Minibinder design against a Xanthomonadales Hpt domain-containing protein

Target sequence: MNGVDSRLAELGARYQASLPIKRASVELAWQSLRAEASDPVRLESLQRVVHRIAGSAASYGYEEIGALASQVDEGLEALRHLDVARRNVASIDATLSALAPLFERLIDALARGCGPSPPIKRTH

Starting binder: MSIAEKVLDVVEKYPEKARKKDGDEYSGYYLDRAILRMSKNKKAKEFVKEFRKMMREKRKKTQEQ

Here is the predicted structure of the unmutated complex.
């Protein structure tokens, strides 16, 4: 194995090993925000985790994770820019409910990225 | 030095710099910005594209074994 192949293997292995941690962080931050949807600190925490995944995943060859994280990041950014008069619990919760399917797909993609896939069939 | 080796040199050094600044070793968002800042040349996007290609190929080989 030449020096480039070995270095690629190390970088890829380190990034792949970080995916379970990234998945857990997204899950916790998402659940935390859903428990108190109007909390700007919880929104900031969630967006920071997602934003970092959106910025890294495609560079390491995880295109689906990157695309999903980018879509979630855009939705969270739109929520952050809601006018203060429009930031009521019902409006924020409706926006988060609309983002939930994207979050579920992102979390599932992070779980699939942690290692070789099990036997081929629909996973849930 | 090949373009692949140049890209690897930049990427391997970036995680430590990101950790010192914001504690996120694998932030690809900052990777793109760090490469552009370090390079200051019009090929910075080409470096990022080549890195993504190398990682996609490596991940594919790991699964094929």
């Amino acid at each position: 194995m030449n020096g480039v192949d070995s270095r690629l293997a190390e970088l890829g292995a380190r990034y792949q090993a970080s995916l379970p941690i990234k998945r857990a962080s997204v899950e916790l931050a998402w659940q935390s925000l859903r428990a108190e949807a109007s909390d700007p600190v919880r929104l900031e925490s969630l967006q920071r985790v997602v934003h970092r995944i959106a910025g890294s995943a495609a560079s390491y060859g995880y295109e689906e994770i990157g695309a999903l994280a980018s879509q979630v990041d855009e939705g969270l950014e739109a929520l952050r820019h809601l006018d203060v008069a429009r930031r009521n619990v019902a409006s924020i919760d409706a926006t988060l409910s609309a983002l939930a399917p994207l979050f579920e797909r992102l979390i599932d993609a992070l779980a699939r990225g942690c290692g070789p896939s099990p036997p081929i069939k629909r996973t849930h | 030095m090949s373009i692949a080796e140049k890209v690897l040199d930049v990427v391997e050094k970036y995680p430590e710099k990101a950790r010192k600044k914001d504690g996120d070793e694998y932030s690809g968002y900052y990777l793109d910005r760090a490469i552009l800042r370090m390079s200051k040349n019009k090929k910075a996007k080409e470096f990022v594209k080549e890195f993504r290609k190398m990682m996609r190929e490596k991940r594919k080989k790991t699964q094929e074994q």

All structures and outcomes here are computed, with each edit judged by prediction rather than measurement.

1. Binder Arg52, in helix 3, changes to Ala. The starting design has no reliable pose, so the arginine has no assignable contacts. The mutant outperforms it in silico and becomes the current lead. Ala52 rests against target Ser59. A small side chain may ease docking in this sequence, but without a starting pose the cause is uncertain.

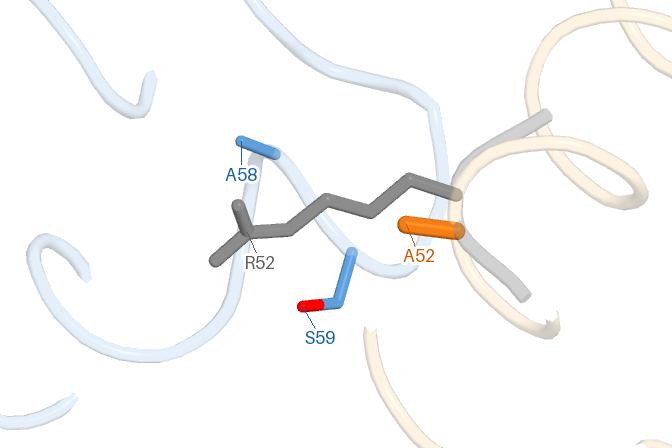
Arg52 to Ala near target Ala58 and Ser59, with the old side chain gray, the new one orange and target residues blue. These views use one predicted model apiece and draw its polar contacts as dashes; the text goes by what most predictions agree on, which may be fewer bonds.

2. Binder Val48, a helix 3 residue that grazes target Ser59, becomes Asn. Predicted affinity falls, and the edit is dropped. Asn48 also only grazes Ser59, but the pose shifts and binder Leu31 loses its packing against target Arg14 and Tyr15. That displacement may matter more than any local effect.

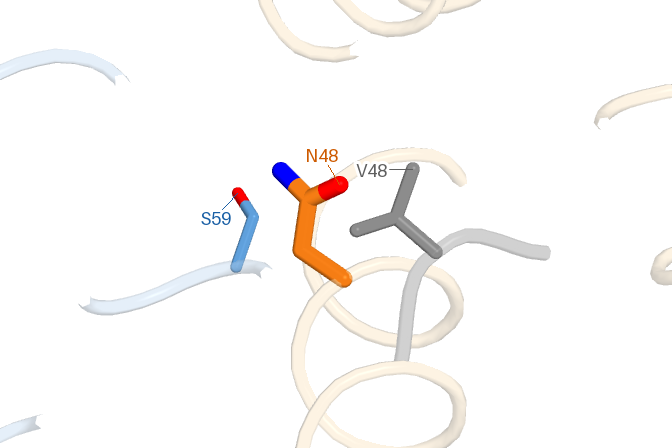
Val48 to Asn near target Ser59, with the old binder overlaid on the new pose.

3. The edit is Leu31 to Glu, in binder helix 2. The leucine lies against target Arg14, Tyr15 and Tyr60, and its backbone hydrogen-bonds to Tyr60. The change is predicted to be damaging, so Leu31 stays. The mutant has no dependable pose, perhaps because a carboxylate is costly to bury beside these aromatic rings.

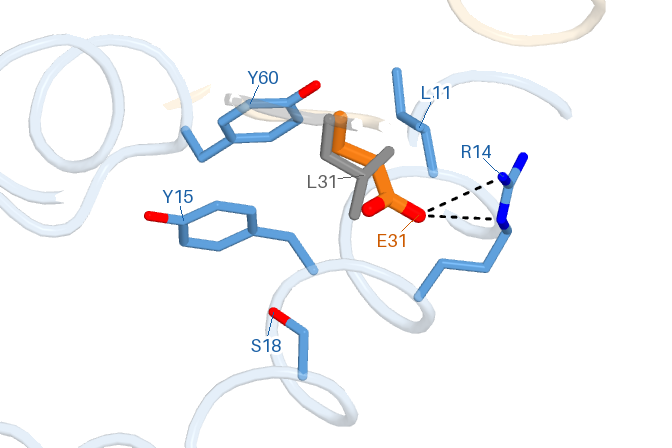
Leu31 to Glu among target Leu11, Arg14, Tyr15, Ser18 and Tyr60.

4. In helix 1, binder Glu12, which forms a salt bridge with target Arg7, is shortened to Asp. This is expected to reduce affinity and is not kept. The bridge survives, but binder Val11 loses target Leu11 and binder Met55 loses target Leu8. Reaching Arg7 with a shorter acid may strain the packing elsewhere.

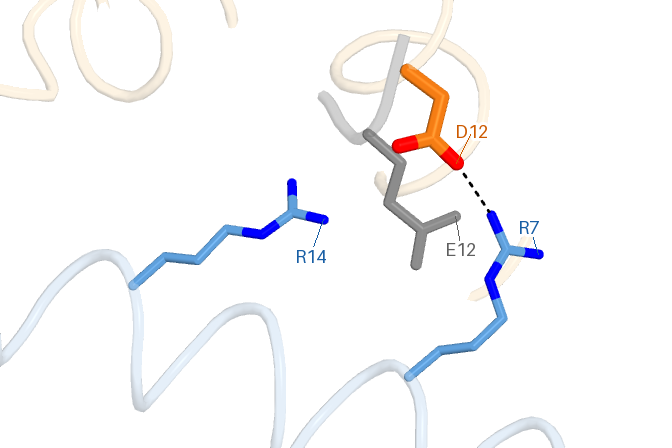
Glu12 to Asp beside target Arg7 and Arg14.

5. Binder Pro15, in helix 1 and only brushing target Arg14, becomes Tyr. Predicted affinity rises, making this mutant the current lead. Tyr15 lies against Arg14 and hydrogen-bonds to it, while binder Asp32 gains a salt bridge with target Arg52. Either these contacts or the removal of a helix-disrupting proline could be responsible.

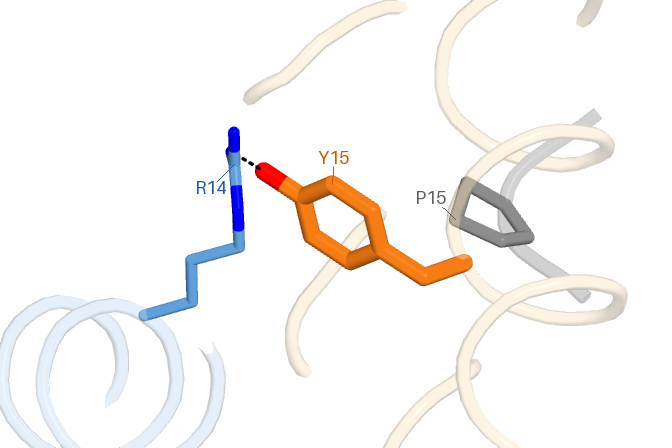
Pro15 to Tyr beside target Arg14.

6. The same position changes again, binder Tyr15 to Ser, replacing the ring that touches and hydrogen-bonds to target Arg14. The mutant outperforms the current lead in silico and replaces it. Ser15 makes no lasting target contact, so the tyrosine's contacts are dispensable, and the earlier gain may owe more to losing proline. Binder Ala4 and Leu8 now meet target Val4, and binder Tyr29 meets target Lys22, suggesting a better fit elsewhere.

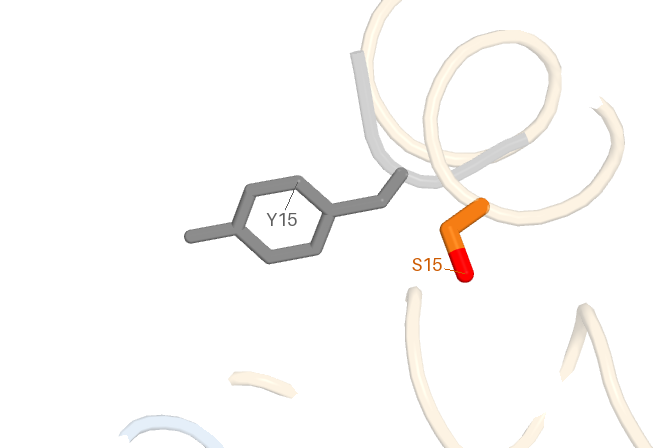
Tyr15 to Ser, with the old binder overlaid on the new pose and no target residue near enough to draw.

7. This mutant combines binder Asp32 to Asn and Leu36 to Glu in helix 2 with Phe51 to Trp in helix 3. Asp32 hydrogen-bonds to target Tyr15 and Ser56 and forms a salt bridge with Lys22. Leu36 covers target Arg52 and Gly55, and Phe51 sits against target Leu8, Leu11, Ser59 and Tyr60. Predicted affinity falls sharply, and the set is discarded. The pose shifts: Asn32 merely skims Gly55, Glu36 has no stable partner, and Trp51 loses Ser59. Losing the aspartate's polar network is a plausible cause, but no edit is isolated.

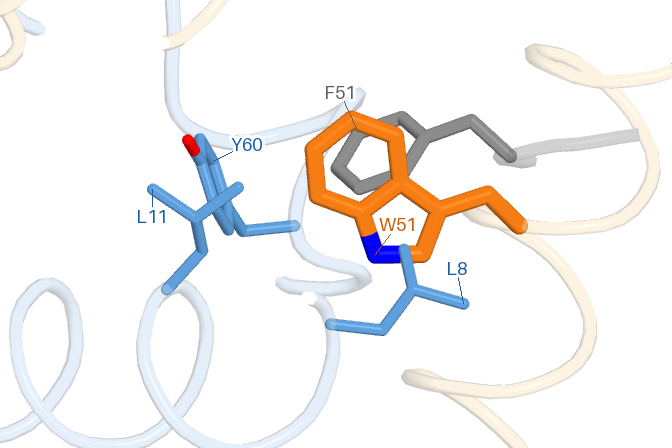
Phe51 to Trp near target Leu8, Leu11 and Tyr60, with the old binder overlaid on the new pose.

8. The binder edits are Ser27 to Gln in a loop, and Tyr29 to Trp and Arg33 to Asp in helix 2. Ser27 lightly touches target Ser18, Ile21 and Lys22, Tyr29 rests on target Lys22 and Arg52, and Arg33 lies near the like charge of that arginine. Predicted affinity is essentially unchanged, so the current lead stands. Gln27 meets Ile21, Trp29 adds target Val49 and Ile53, and Asp33 forms a salt bridge with target Arg52. These favorable-looking contacts do not explain the flat result.

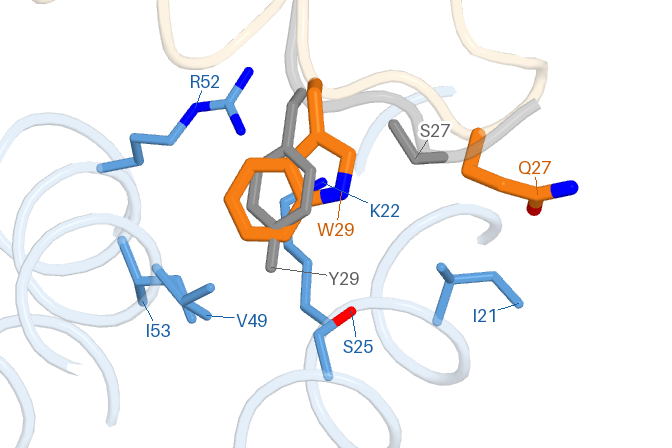
Tyr29 to Trp and Ser27 to Gln near target Ile21, Lys22, Val49, Arg52 and Ile53.

9. Binder Leu31, lying against target Arg14 and Tyr15 with its backbone bonded to Tyr60, becomes Gln. The edit is predicted to be tolerated, though it is not adopted. Gln31 packs against those same residues and hydrogen-bonds to Tyr60 and to the backbone of target Leu11 and Tyr15. Since Glu is nearly the same shape, its poorer showing probably reflects its charge or its inability to donate side-chain hydrogen bonds.

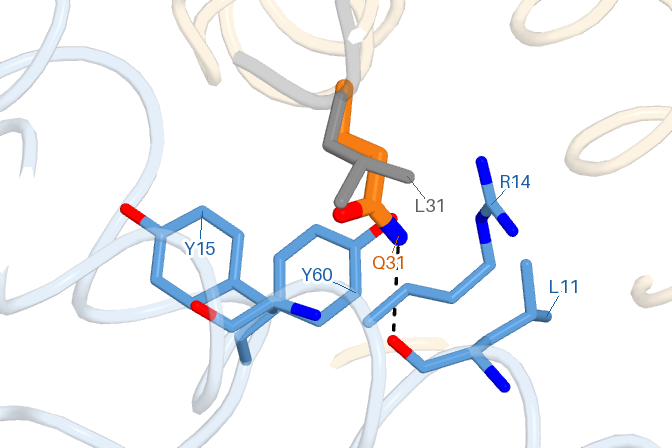
Leu31 to Gln among target Leu11, Arg14, Tyr15 and Tyr60.

10. In helix 3, binder Lys58 rests on target Leu8 and Ala9 and changes to Met. The mutant performs on a par with the current lead in silico, and Lys58 stays. Met58 keeps the same partners, suggesting that this contact depends on the nonpolar length of the side chain more than on its charge.

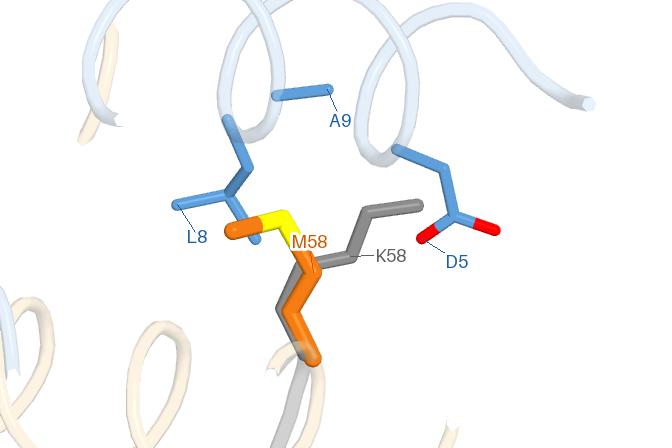
Lys58 to Met beside target Asp5, Leu8 and Ala9.

11. Binder helix 2 takes Tyr29 to His, Leu31 to Glu and Leu36 to Lys. Tyr29 touches target Lys22 and Arg52, Leu31 touches target Arg14, Tyr15 and Tyr60, and Leu36 touches target Arg52 and Gly55. The combination underperforms in silico and is set aside. Glu31 forms a salt bridge with Arg14 and Lys36 hydrogen-bonds to target His51, but each edited position gives up packing. Binder Asp32 also loses its hydrogen bonds to target Tyr15 and Ser56. Glu31 is a suspect, given its result alone, though the others may contribute.

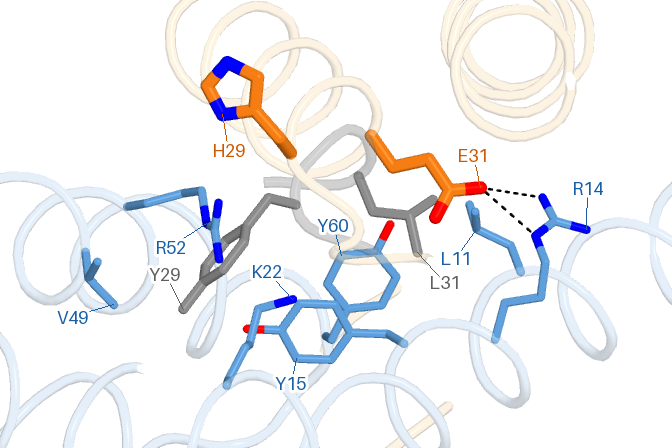
Leu31 to Glu and Tyr29 to His near target Arg14, Tyr15, Lys22, Arg52 and Tyr60.

12. The binder edits are Tyr29 to Trp in helix 2, with Ala52 to Arg and Lys58 to Tyr in helix 3. Tyr29 contacts target Lys22 and Arg52, Ala52 contacts target Ser59, and Lys58 contacts target Leu8 and Ala9. Together they are expected to enhance affinity, and all enter the current lead. Trp29 again reaches target Val49 and Ile53. Binder Arg52 lies along target Ala58 and Ser59 and forms a salt bridge with Glu63. Tyr58 adds target Asp5, which also pairs with binder Lys61. Broader packing and the new charge pairs probably help, but the credit cannot be divided. Arg52 is the starting residue, so its value seems to depend on the surrounding sequence.

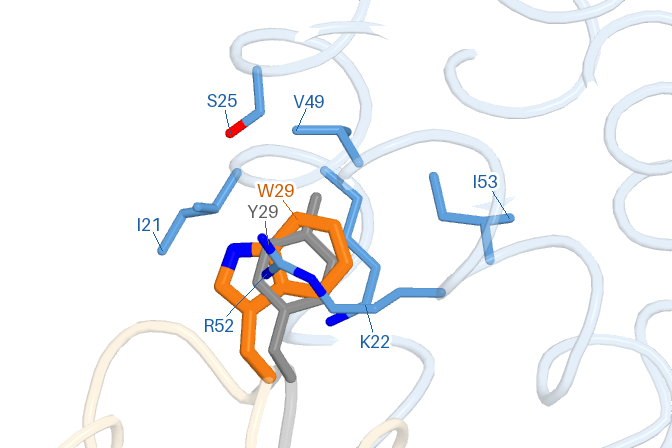
Tyr29 to Trp among target Ile21, Lys22, Ser25, Val49, Arg52 and Ile53.

13. Binder Met54, in helix 3 against target Leu8, becomes Asp. Predicted affinity holds about level, and Met54 is retained. Asp54 still touches Leu8, and tolerance of so different a side chain suggests a peripheral contact.

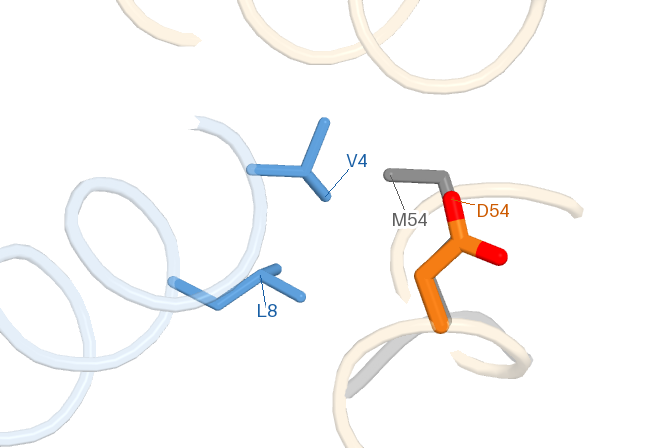
Met54 to Asp near target Val4 and Leu8.

14. Binder Tyr58, which covers target Asp5, Leu8 and Ala9, changes to Phe. The edit is predicted to be neutral and is not carried forward. Phe58 covers the same residues, so the hydroxyl appears to add little.

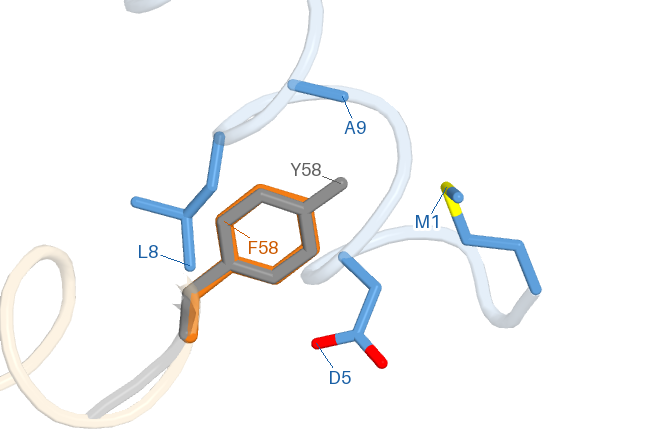
Tyr58 to Phe near target Met1, Asp5, Leu8 and Ala9.

15. Late in helix 3, binder Lys61 forms a salt bridge with target Asp5 and is replaced by Tyr. The mutant roughly matches the current lead in silico, and Lys61 remains. Tyr61 has no persistent target contact, so the bridge seems expendable, as solvent-exposed ion pairs often are.

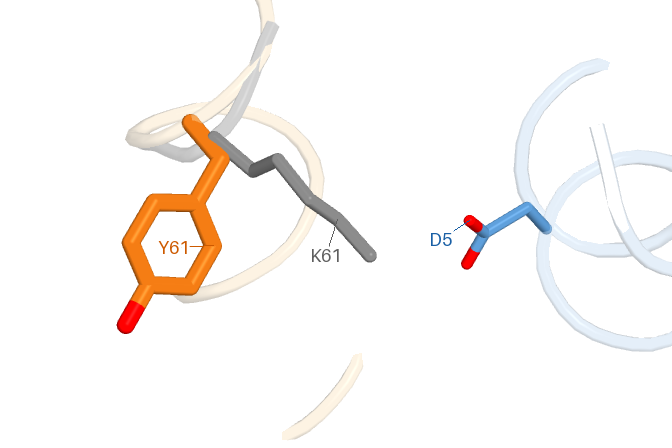
Lys61 to Tyr near target Asp5.

16. Binder Val48, in glancing contact with target Ser59, becomes Pro. The change is predicted to be tolerated but brings no gain, and it is not kept. Pro48 touches Ser59 just as lightly. The contacts do not explain why a residue that usually disturbs helices fares better here than Asn did in an earlier background.

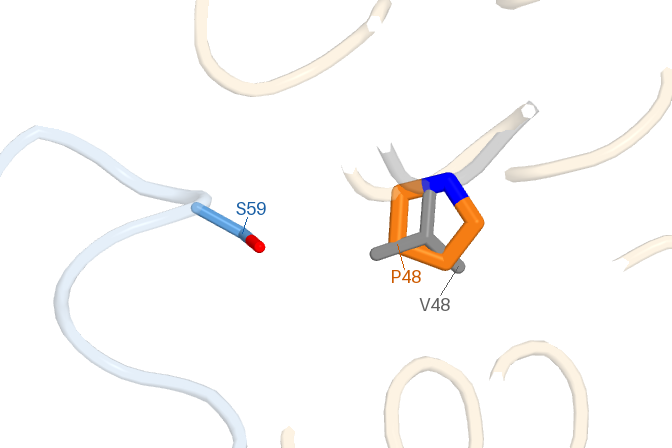
Val48 to Pro near target Ser59.

The best design overall is mutant 12, which far outperforms the start in silico and has a confidently predicted interface. Its net edits are Pro15 to Ser, Tyr29 to Trp and Lys58 to Tyr.

Final binder: MSIAEKVLDVVEKYSEKARKKDGDEYSGWYLDRAILRMSKNKKAKEFVKEFRKMMREYRKKTQEQ

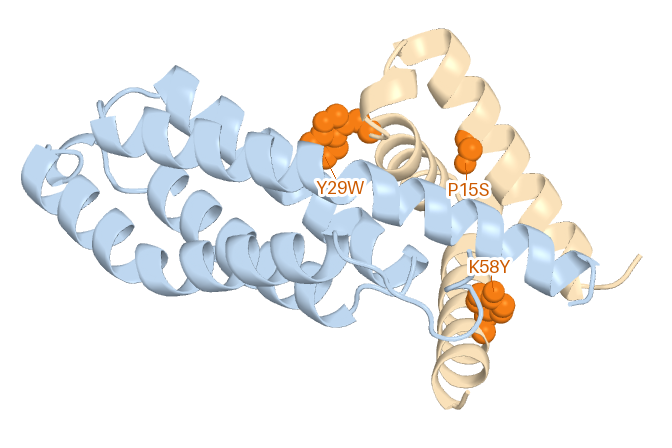
The final complex, with the target pale blue, the binder pale orange and side chains that differ from the start as orange spheres.

The predictions favor a binder that covers target Leu8, Leu11 and Tyr60 with nonpolar side chains, here binder Leu8, Ile35, Phe51 and Met55. Binder position 31, against target Arg14, Tyr15 and Tyr60, accepts Leu or Gln. Binder Asp32, bonded to target Tyr15, Ser56 and Lys22, is worth preserving along with Leu36 and Phe51, although these were changed only in combinations. Opposite target Arg7, binder position 12 prefers Glu to Asp.

The best-performing combination also places Trp29 toward target Val49 and Ile53, Arg52 beside target Glu63, and Tyr or Phe at position 58 over target Leu8 and Ala9. Binder position 15 does best with Ser and needs no target contact, while positions 54 and 61 appear permissive. The predictions argue against Glu31, Pro15 and Asn48 in the binder, and against trading established packing and hydrogen bonds for a new salt bridge.